# Fitting a minibinder to RsfS

This site on the ribosomal silencing factor RsfS from Chlorobiaceae mixes aromatic and aliphatic side chains with acidic ones. The problem for a 74-residue helical minibinder was to cover greasy surface without stranding polar groups away from water. All structures and binding outcomes below came from computation, not measurement.

Target sequence: MKSEHESNEAMVQEIEESELLAQRIAELALEKKCEVVKILDVRGLTSITDFFVIATADSERKAKASADHILDELRTEEGERPLHVEGLDSQHWILLDYVDVVVHLFLPDERRFYDLESLWSDAPTTLVG

Starting binder: MEEEEEEEELIEELAKEVVEYLVEEPEDYEDILLIHLYKIAAKIGKEYGVNARKLFNKLEEYIEEMMEEREEEE

The two are predicted to dock like this:
Amino acid sequence: MKSEHESNEAMVQEIEESELLAQRIAELALEKKCEVVKILDVRGLTSITDFFVIATADSERKAKASADHILDELRTEEGERPLHVEGLDSQHWILLDYVDVVVHLFLPDERRFYDLESLWSDAPTTLVG
Amino acid sequence: MEEEEEEEELIEELAKEVVEYLVEEPEDYEDILLIHLYKIAAKIGKEYGVNARKLFNKLEEYIEEMMEEREEEE
């Protein structure tokens, strides 16, 4: 009985709102068929944000559609609005800054070139899909 | 060990020069975008052989310091 209570508490243990937001954003990116969607926990590694959500869109159109989907759904479901949106002109690297979560939507070449995952390789990383 | 200290000193020098270039006017602070900082750090990191993540973090730190200093110069 006690071990089951401790397991339940461990399963329910403190998932910060920023981590839940990152998970939701990753789900929204997958809904638009973004690829290699990862969540990087950068708490304590940088002062910019708590989490990165990094995803690949295989075309400019998919990158824009994915960004729009995330923006619309978060506004409707959570009332969340980004502080900044960057990169909408080129659509090769779109950044959505939700303060506690920064979303990076890359075309394949840009993701490979900038290689944020290697730069923060010490961040706990979750591959969502 | 000593090579890492030399890298950190170079990163600090590069970051100061970059921030001083980027922030010539008060409005320039508001125009600094994360993508631009990252692109700068990546390109300079490759050119000078320094860690781009450390350079990016130092740039962000100095931008905050520059903003605080200018607010105090009323």

Each variant was compared with its parent, the best design so far. Residues belong to the binder unless marked as the target's.

## 1. Positions 35, 39 and 53

The starting design, which had no reliable docking pose, received leucine in place of Ile35 and methionine in place of both Lys39 and Arg53. Predicted affinity was lower. The pose remained uncertain, so contacts offered no explanation.

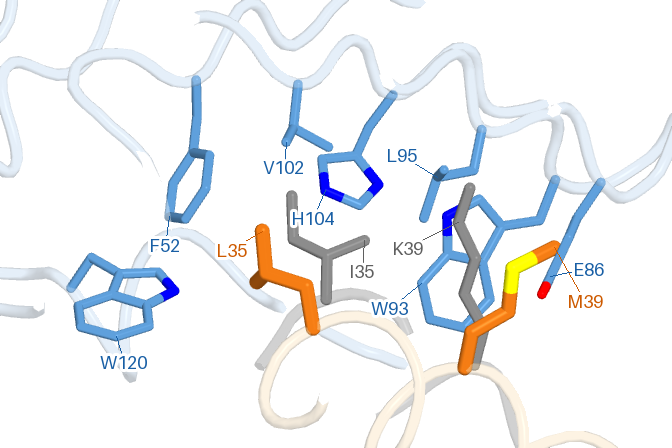
Leucine 35 and methionine 39 near target Glu86, Trp93 and Leu95, with the parent overlaid on the new pose (old side chains gray, new orange, target blue). Here and below, any dashes link polar atoms that lie close in one sampled model; only those that persist from model to model count as bonds in the text.

## 2. Positions 35 and 53

Again from the start, histidine went in place of both Ile35 and Arg53, neither with assignable contacts. This was a poorer predicted binder, still without a dependable pose to interpret.

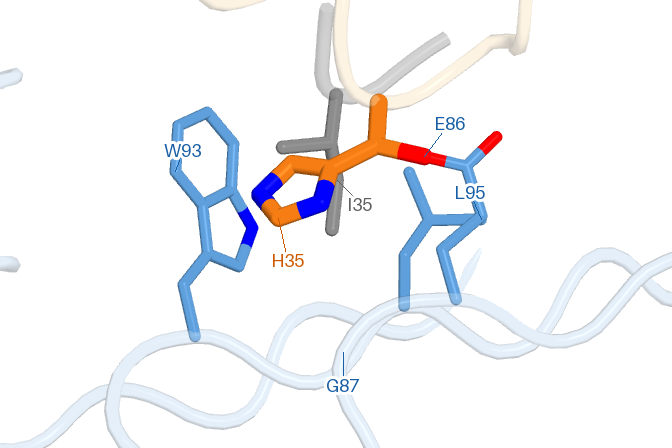
Histidine in place of Ile35, near target Glu86, Trp93 and Leu95.

## 3. Position 33

Valine went in place of Leu33, a loop residue with unknown contacts. The result was a predicted gain, and the mutation was kept. The binder now had a credible pose, though Val33 only grazed target His84 and Asp97, too little to explain the improvement.

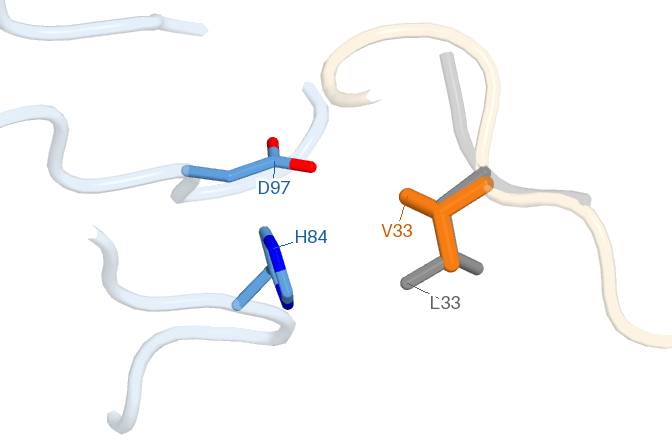
Valine in place of Leu33 near target His84 and Asp97, with the parent overlaid on the new pose.

## 4. Positions 36 and 43

Helix 2 received lysine in place of His36, which hydrogen-bonded to target Glu86, and phenylalanine in place of Lys43, which lay against target Trp93 and Tyr114. Predicted affinity was about unchanged, so the parent stayed. Lys36 rested on target Glu86, Phe43 brushed target Tyr114, and Lys39 lost its salt bridge to target Glu86. New packing between Ala42 and target Tyr114 may have compensated.

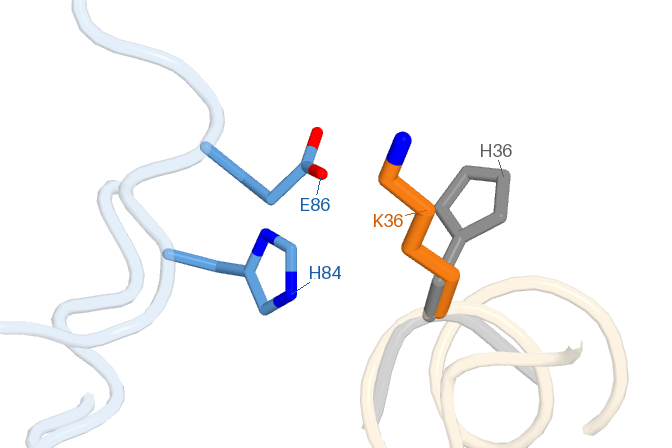
Lysine in place of His36, beside target His84 and Glu86.

## 5. Positions 38, 52 and 62

Threonine went in place of Tyr38, which contacted target Ile48, Leu116 and Trp120, hydrogen-bonding to the last. With it came glycine in place of Ala52, which grazed target Leu119, and phenylalanine in place of Tyr62, outside the interface.

This better predicted binder became the parent. Thr38 met target Phe52 and Leu116, while Phe56 reached target Thr46 and Trp120, and Glu60 hydrogen-bonded to target Thr46. Smaller side chains perhaps let helix 3 approach, outweighing contacts lost at target Trp93.

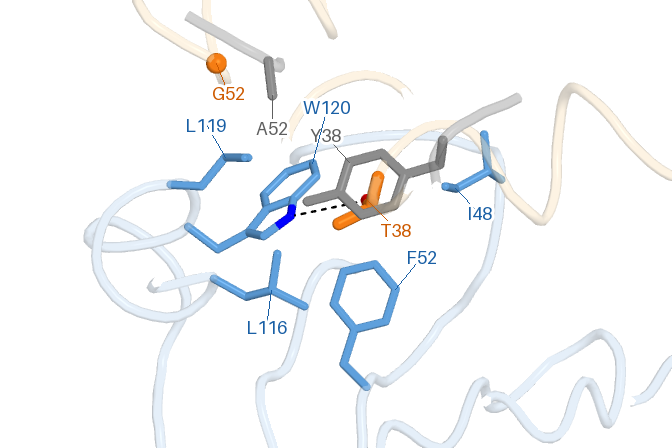
Threonine 38 and glycine 52, with target Ile48, Phe52, Leu116, Leu119 and Trp120.

## 6. Positions 33 and 53

Threonine went in place of Val33, by now without steady contact, and alanine in place of Arg53, which engaged target Leu119 and Trp120 and formed a salt bridge with target Asp122.

The pair was predicted to stabilize the complex and was kept. Ala53 touched only target Trp120, and the pose shifted. Target Glu86 released His36 and hydrogen-bonded to Thr33 and the backbone of Leu34 and Ile35. That probably helped, since free amides at the start of a helix suit a carboxylate.

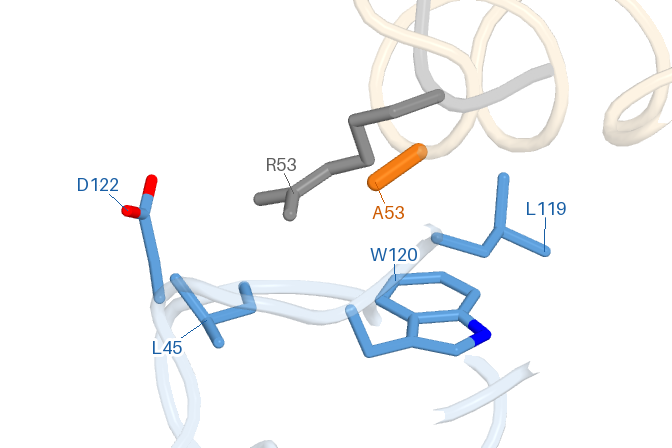
Alanine in place of Arg53, near target Leu119, Trp120 and Asp122.

## 7. Positions 33, 35 and 41

This variant had tyrosine in place of Thr33 and tryptophan in place of Ile35, both partners of target Glu86, plus tyrosine in place of Ala41, which skimmed target Leu119. The predicted loss was large. No reliable pose remained, suggesting that the rings could not all fit.

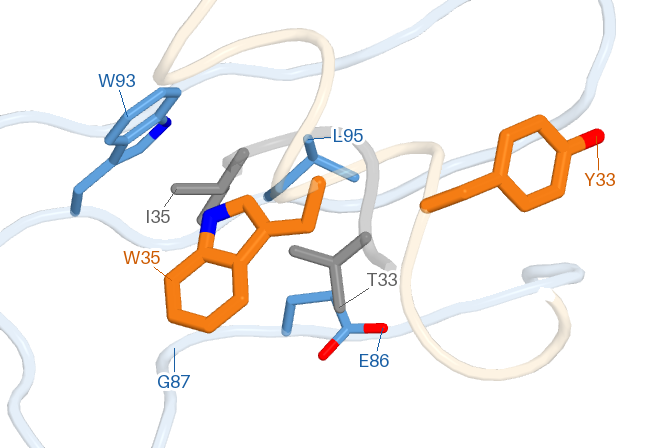
Tryptophan 35 and tyrosine 33, with target Glu86, Trp93 and Leu95.

## 8. Positions 28 and 60

Serine went in place of Asp28, in a loop off the interface, and lysine in place of Glu60, which leaned on target Ile48. The pair was predicted to be tolerated, without gain, and was not kept. Lys60 made the same contact, which apparently depended little on charge.

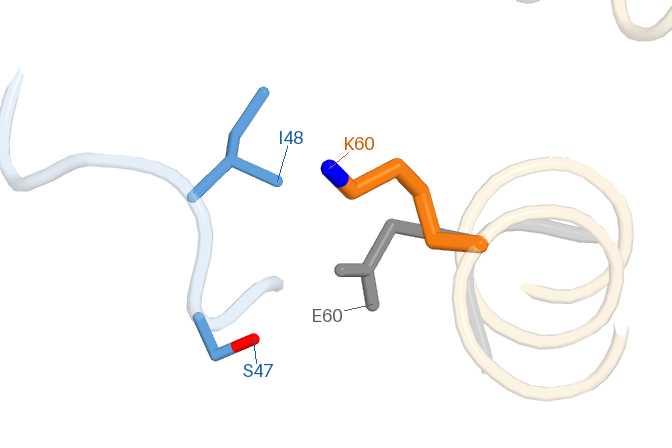
Lysine in place of Glu60, beside target Ser47 and Ile48.

## 9. Positions 8, 45 and 74

Aspartate went in place of Glu8, lysine in place of Gly45 and glutamine in place of Glu74, none previously in steady contact. Predicted affinity was higher, and all were carried forward. Only Lys45 reached the target, at its Leu119, while Leu34, Ala41 and Ala42 gained packing on target Val102, Leu119 and Tyr114, respectively. Replacing glycine may have steadied helix 2, though that mutation was not tried alone.

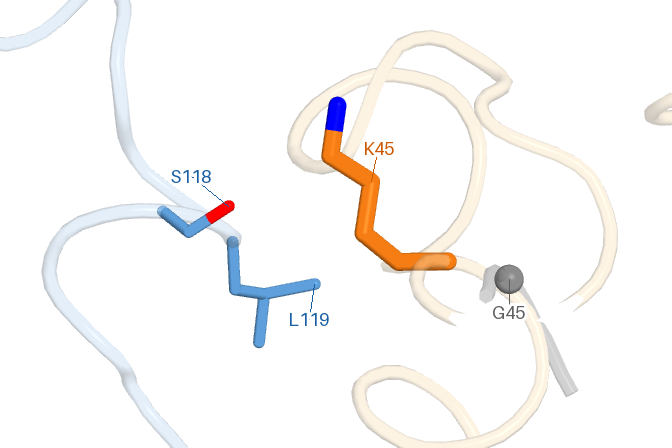
Lysine in place of Gly45, beside target Ser118 and Leu119.

## 10. Positions 39, 56 and 57

Serine went in place of Lys39, which lay on target Trp93 and Tyr114, and tyrosine in place of Phe56, which lay on target Ile48 and Trp120. Leucine went in place of Asn57, which hydrogen-bonded to target Thr46 and the backbone of target Leu45.

This was a far poorer predicted binder. Ser39 and Tyr56 kept the same partners, but Leu57 made no steady contact and Thr33 lost its hydrogen bond. The missing polar interactions were a likely cause.

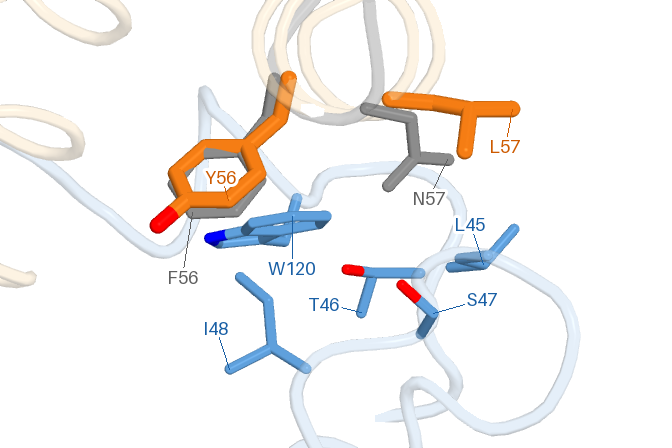
Tyrosine 56 and leucine 57, with target Leu45, Thr46, Ile48 and Trp120.

## 11. Positions 34, 35 and 56

Isoleucine went in place of Leu34, which contacted target Leu95 and Val102, and valine in place of Ile35, which contacted target Glu86, Trp93 and Leu95. Tyrosine again went in place of Phe56.

The combination was predicted to be damaging. Tyr56 kept its neighbours, but the backbone bonds to target Glu86 and the contact with target Val102 vanished. Branching close to the backbone at position 34 may have displaced the helix end.

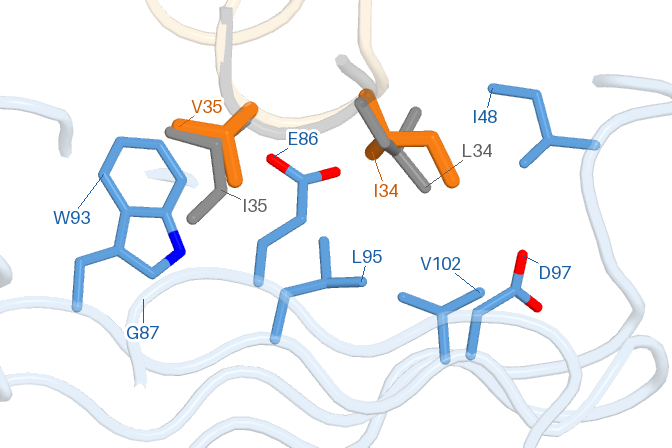
Isoleucine 34 and valine 35, with target Glu86, Trp93, Leu95 and Val102.

## 12. Positions 39, 43, 46 and 56

Tryptophan went in place of Lys39 and methionine in place of Lys43, both beside target Tyr114. They came with isoleucine in place of Lys46, which hydrogen-bonded to the backbone of target Phe113, and tyrosine in place of Phe56.

Predicted affinity was much lower. Trp39 gained a hydrogen bond to target Tyr114, but Ile46 could not supply lysine's. That loss, or the cost of burying the Tyr56 hydroxyl, may have dominated.

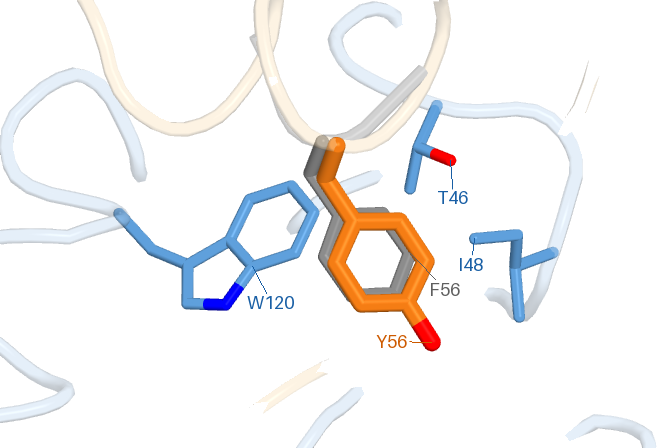
Tyrosine in place of Phe56, near target Thr46, Ile48 and Trp120.

## 13. Positions 42, 56 and 57

Valine went in place of Ala42, asparagine in place of Phe56 and valine in place of Asn57, whose partners included target Tyr114, Trp120 and Thr46, respectively. The set was predicted to destabilize the complex severely. Val42 added contact with target Leu119, but Asn56 and Val57 only skimmed the surface. Helix 3 probably suffered from losing both aromatic packing and hydrogen bonds.

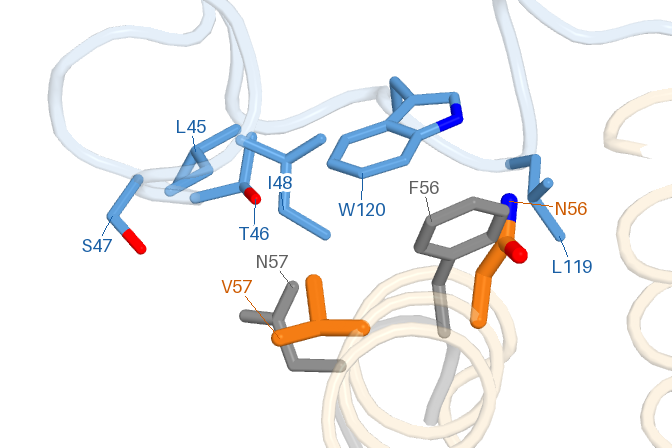
Asparagine 56 and valine 57, with target Thr46, Ile48, Leu119 and Trp120.

## 14. Positions 39, 53 and 56

Alanine went in place of Lys39, over target Trp93 and Tyr114, with arginine in place of Ala53 and methionine in place of Phe56, both on target Trp120. The outcome was a predicted loss. Ala39 kept its partners and Arg53 recovered the salt bridge to target Asp122, but Met56 left target Ile48 for target Leu119. A flexible chain may have been a poor substitute for the ring.

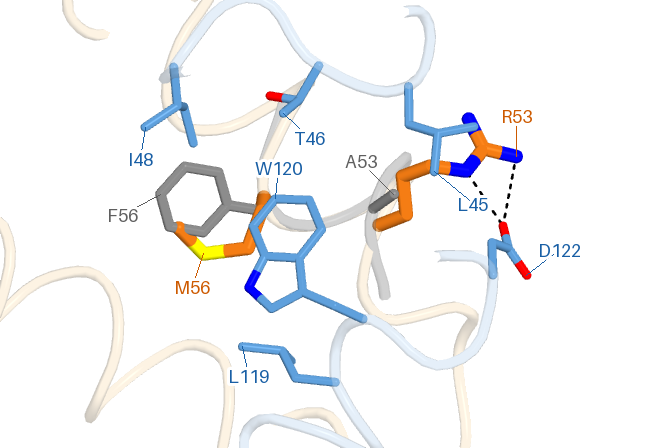
Arginine 53 and methionine 56, with target Ile48, Leu119, Trp120 and Asp122.

## 15. Positions 2, 42, 59 and 60

Serine went in place of Ala42, on target Tyr114, and lysine in place of Glu60, now only grazing target Ile48. Off the interface came threonine in place of Glu2 and isoleucine in place of Leu59.

The set was predicted to be advantageous and was kept. Ser42 added a hydrogen bond to the backbone of target Tyr114, and Lys60 settled against target Ile48. Since Lys60 had appeared in a neutral variant, serine was the more plausible contributor, though unproven.

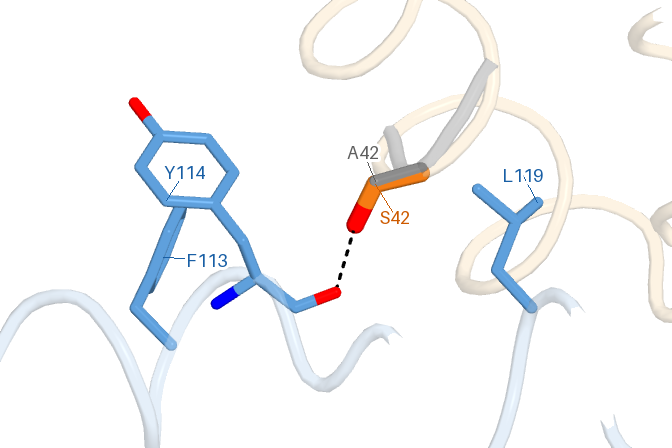
Serine in place of Ala42, near target Phe113, Tyr114 and Leu119.

## 16. Positions 34, 41, 45 and 46

Aspartate went in place of Leu34, on target Leu95 and Val102. Glutamine went in place of Ala41 and alanine in place of Lys45, both on target Leu119, and leucine in place of Lys46, bonded to target Phe113. A large predicted loss followed, leaving no trustworthy pose. A carboxylate facing hydrophobic residues near acidic target Glu86 was one likely cause.

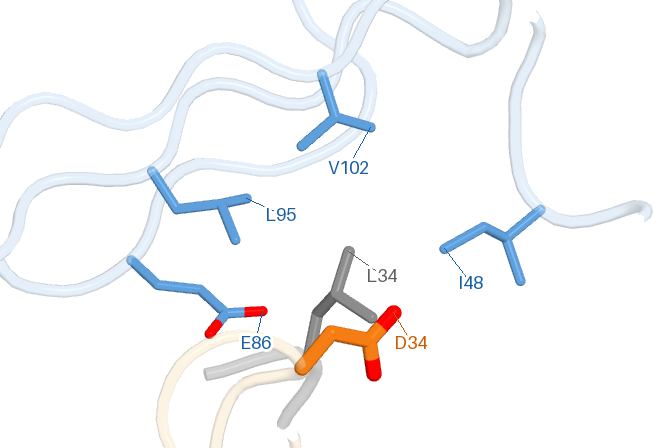
Aspartate in place of Leu34, overlaid on the parent's pose near target Glu86, Leu95 and Val102.

## The resulting design

Variant 15 was the best overall, a far better predicted binder than the start. It combined the mutations of variants 3, 5, 6, 9 and 15, with Thr33 superseding Val33.

Final binder: MTEEEEEDELIEELAKEVVEYLVEEPEDYEDITLIHLTKIASKIKKEYGVNGAKLFNKIKEFIEEMMEEREEEQ

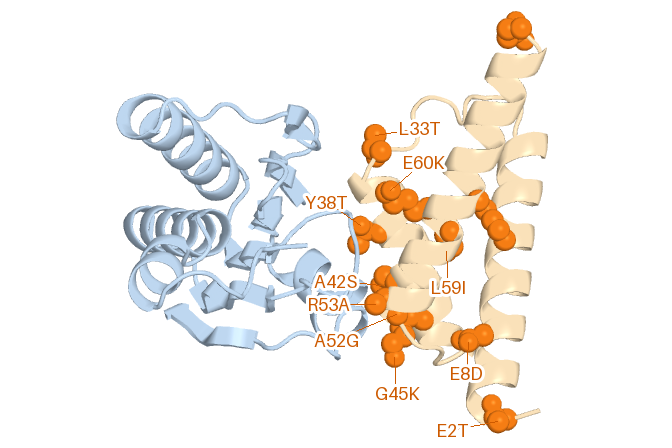
The final complex, with the target pale blue, the binder pale orange and side chains differing from the start as orange spheres.

## What RsfS wanted from a binder

Most mutations came in groups, so preferences at single positions remain inferences. The predictions favored Thr33 and the start of helix 2 as hydrogen-bond partners for target Glu86, with aliphatic Leu34 and Ile35 covering target Trp93, Leu95 and Val102. Further along, they favored small residues at 38, 41 and 42, with Lys45 lying on target Leu119, and Ser42 and Lys46 bonding to the target backbone. On helix 3, they favored small Ala53 and aromatic Phe56 against target Trp120, and polar Asn57 at target Leu45 and Thr46.

The predictions disfavored variants that put bulky rings or a negative charge at the start of helix 2, made position 46 or 57 hydrophobic, or replaced Phe56, even with tyrosine.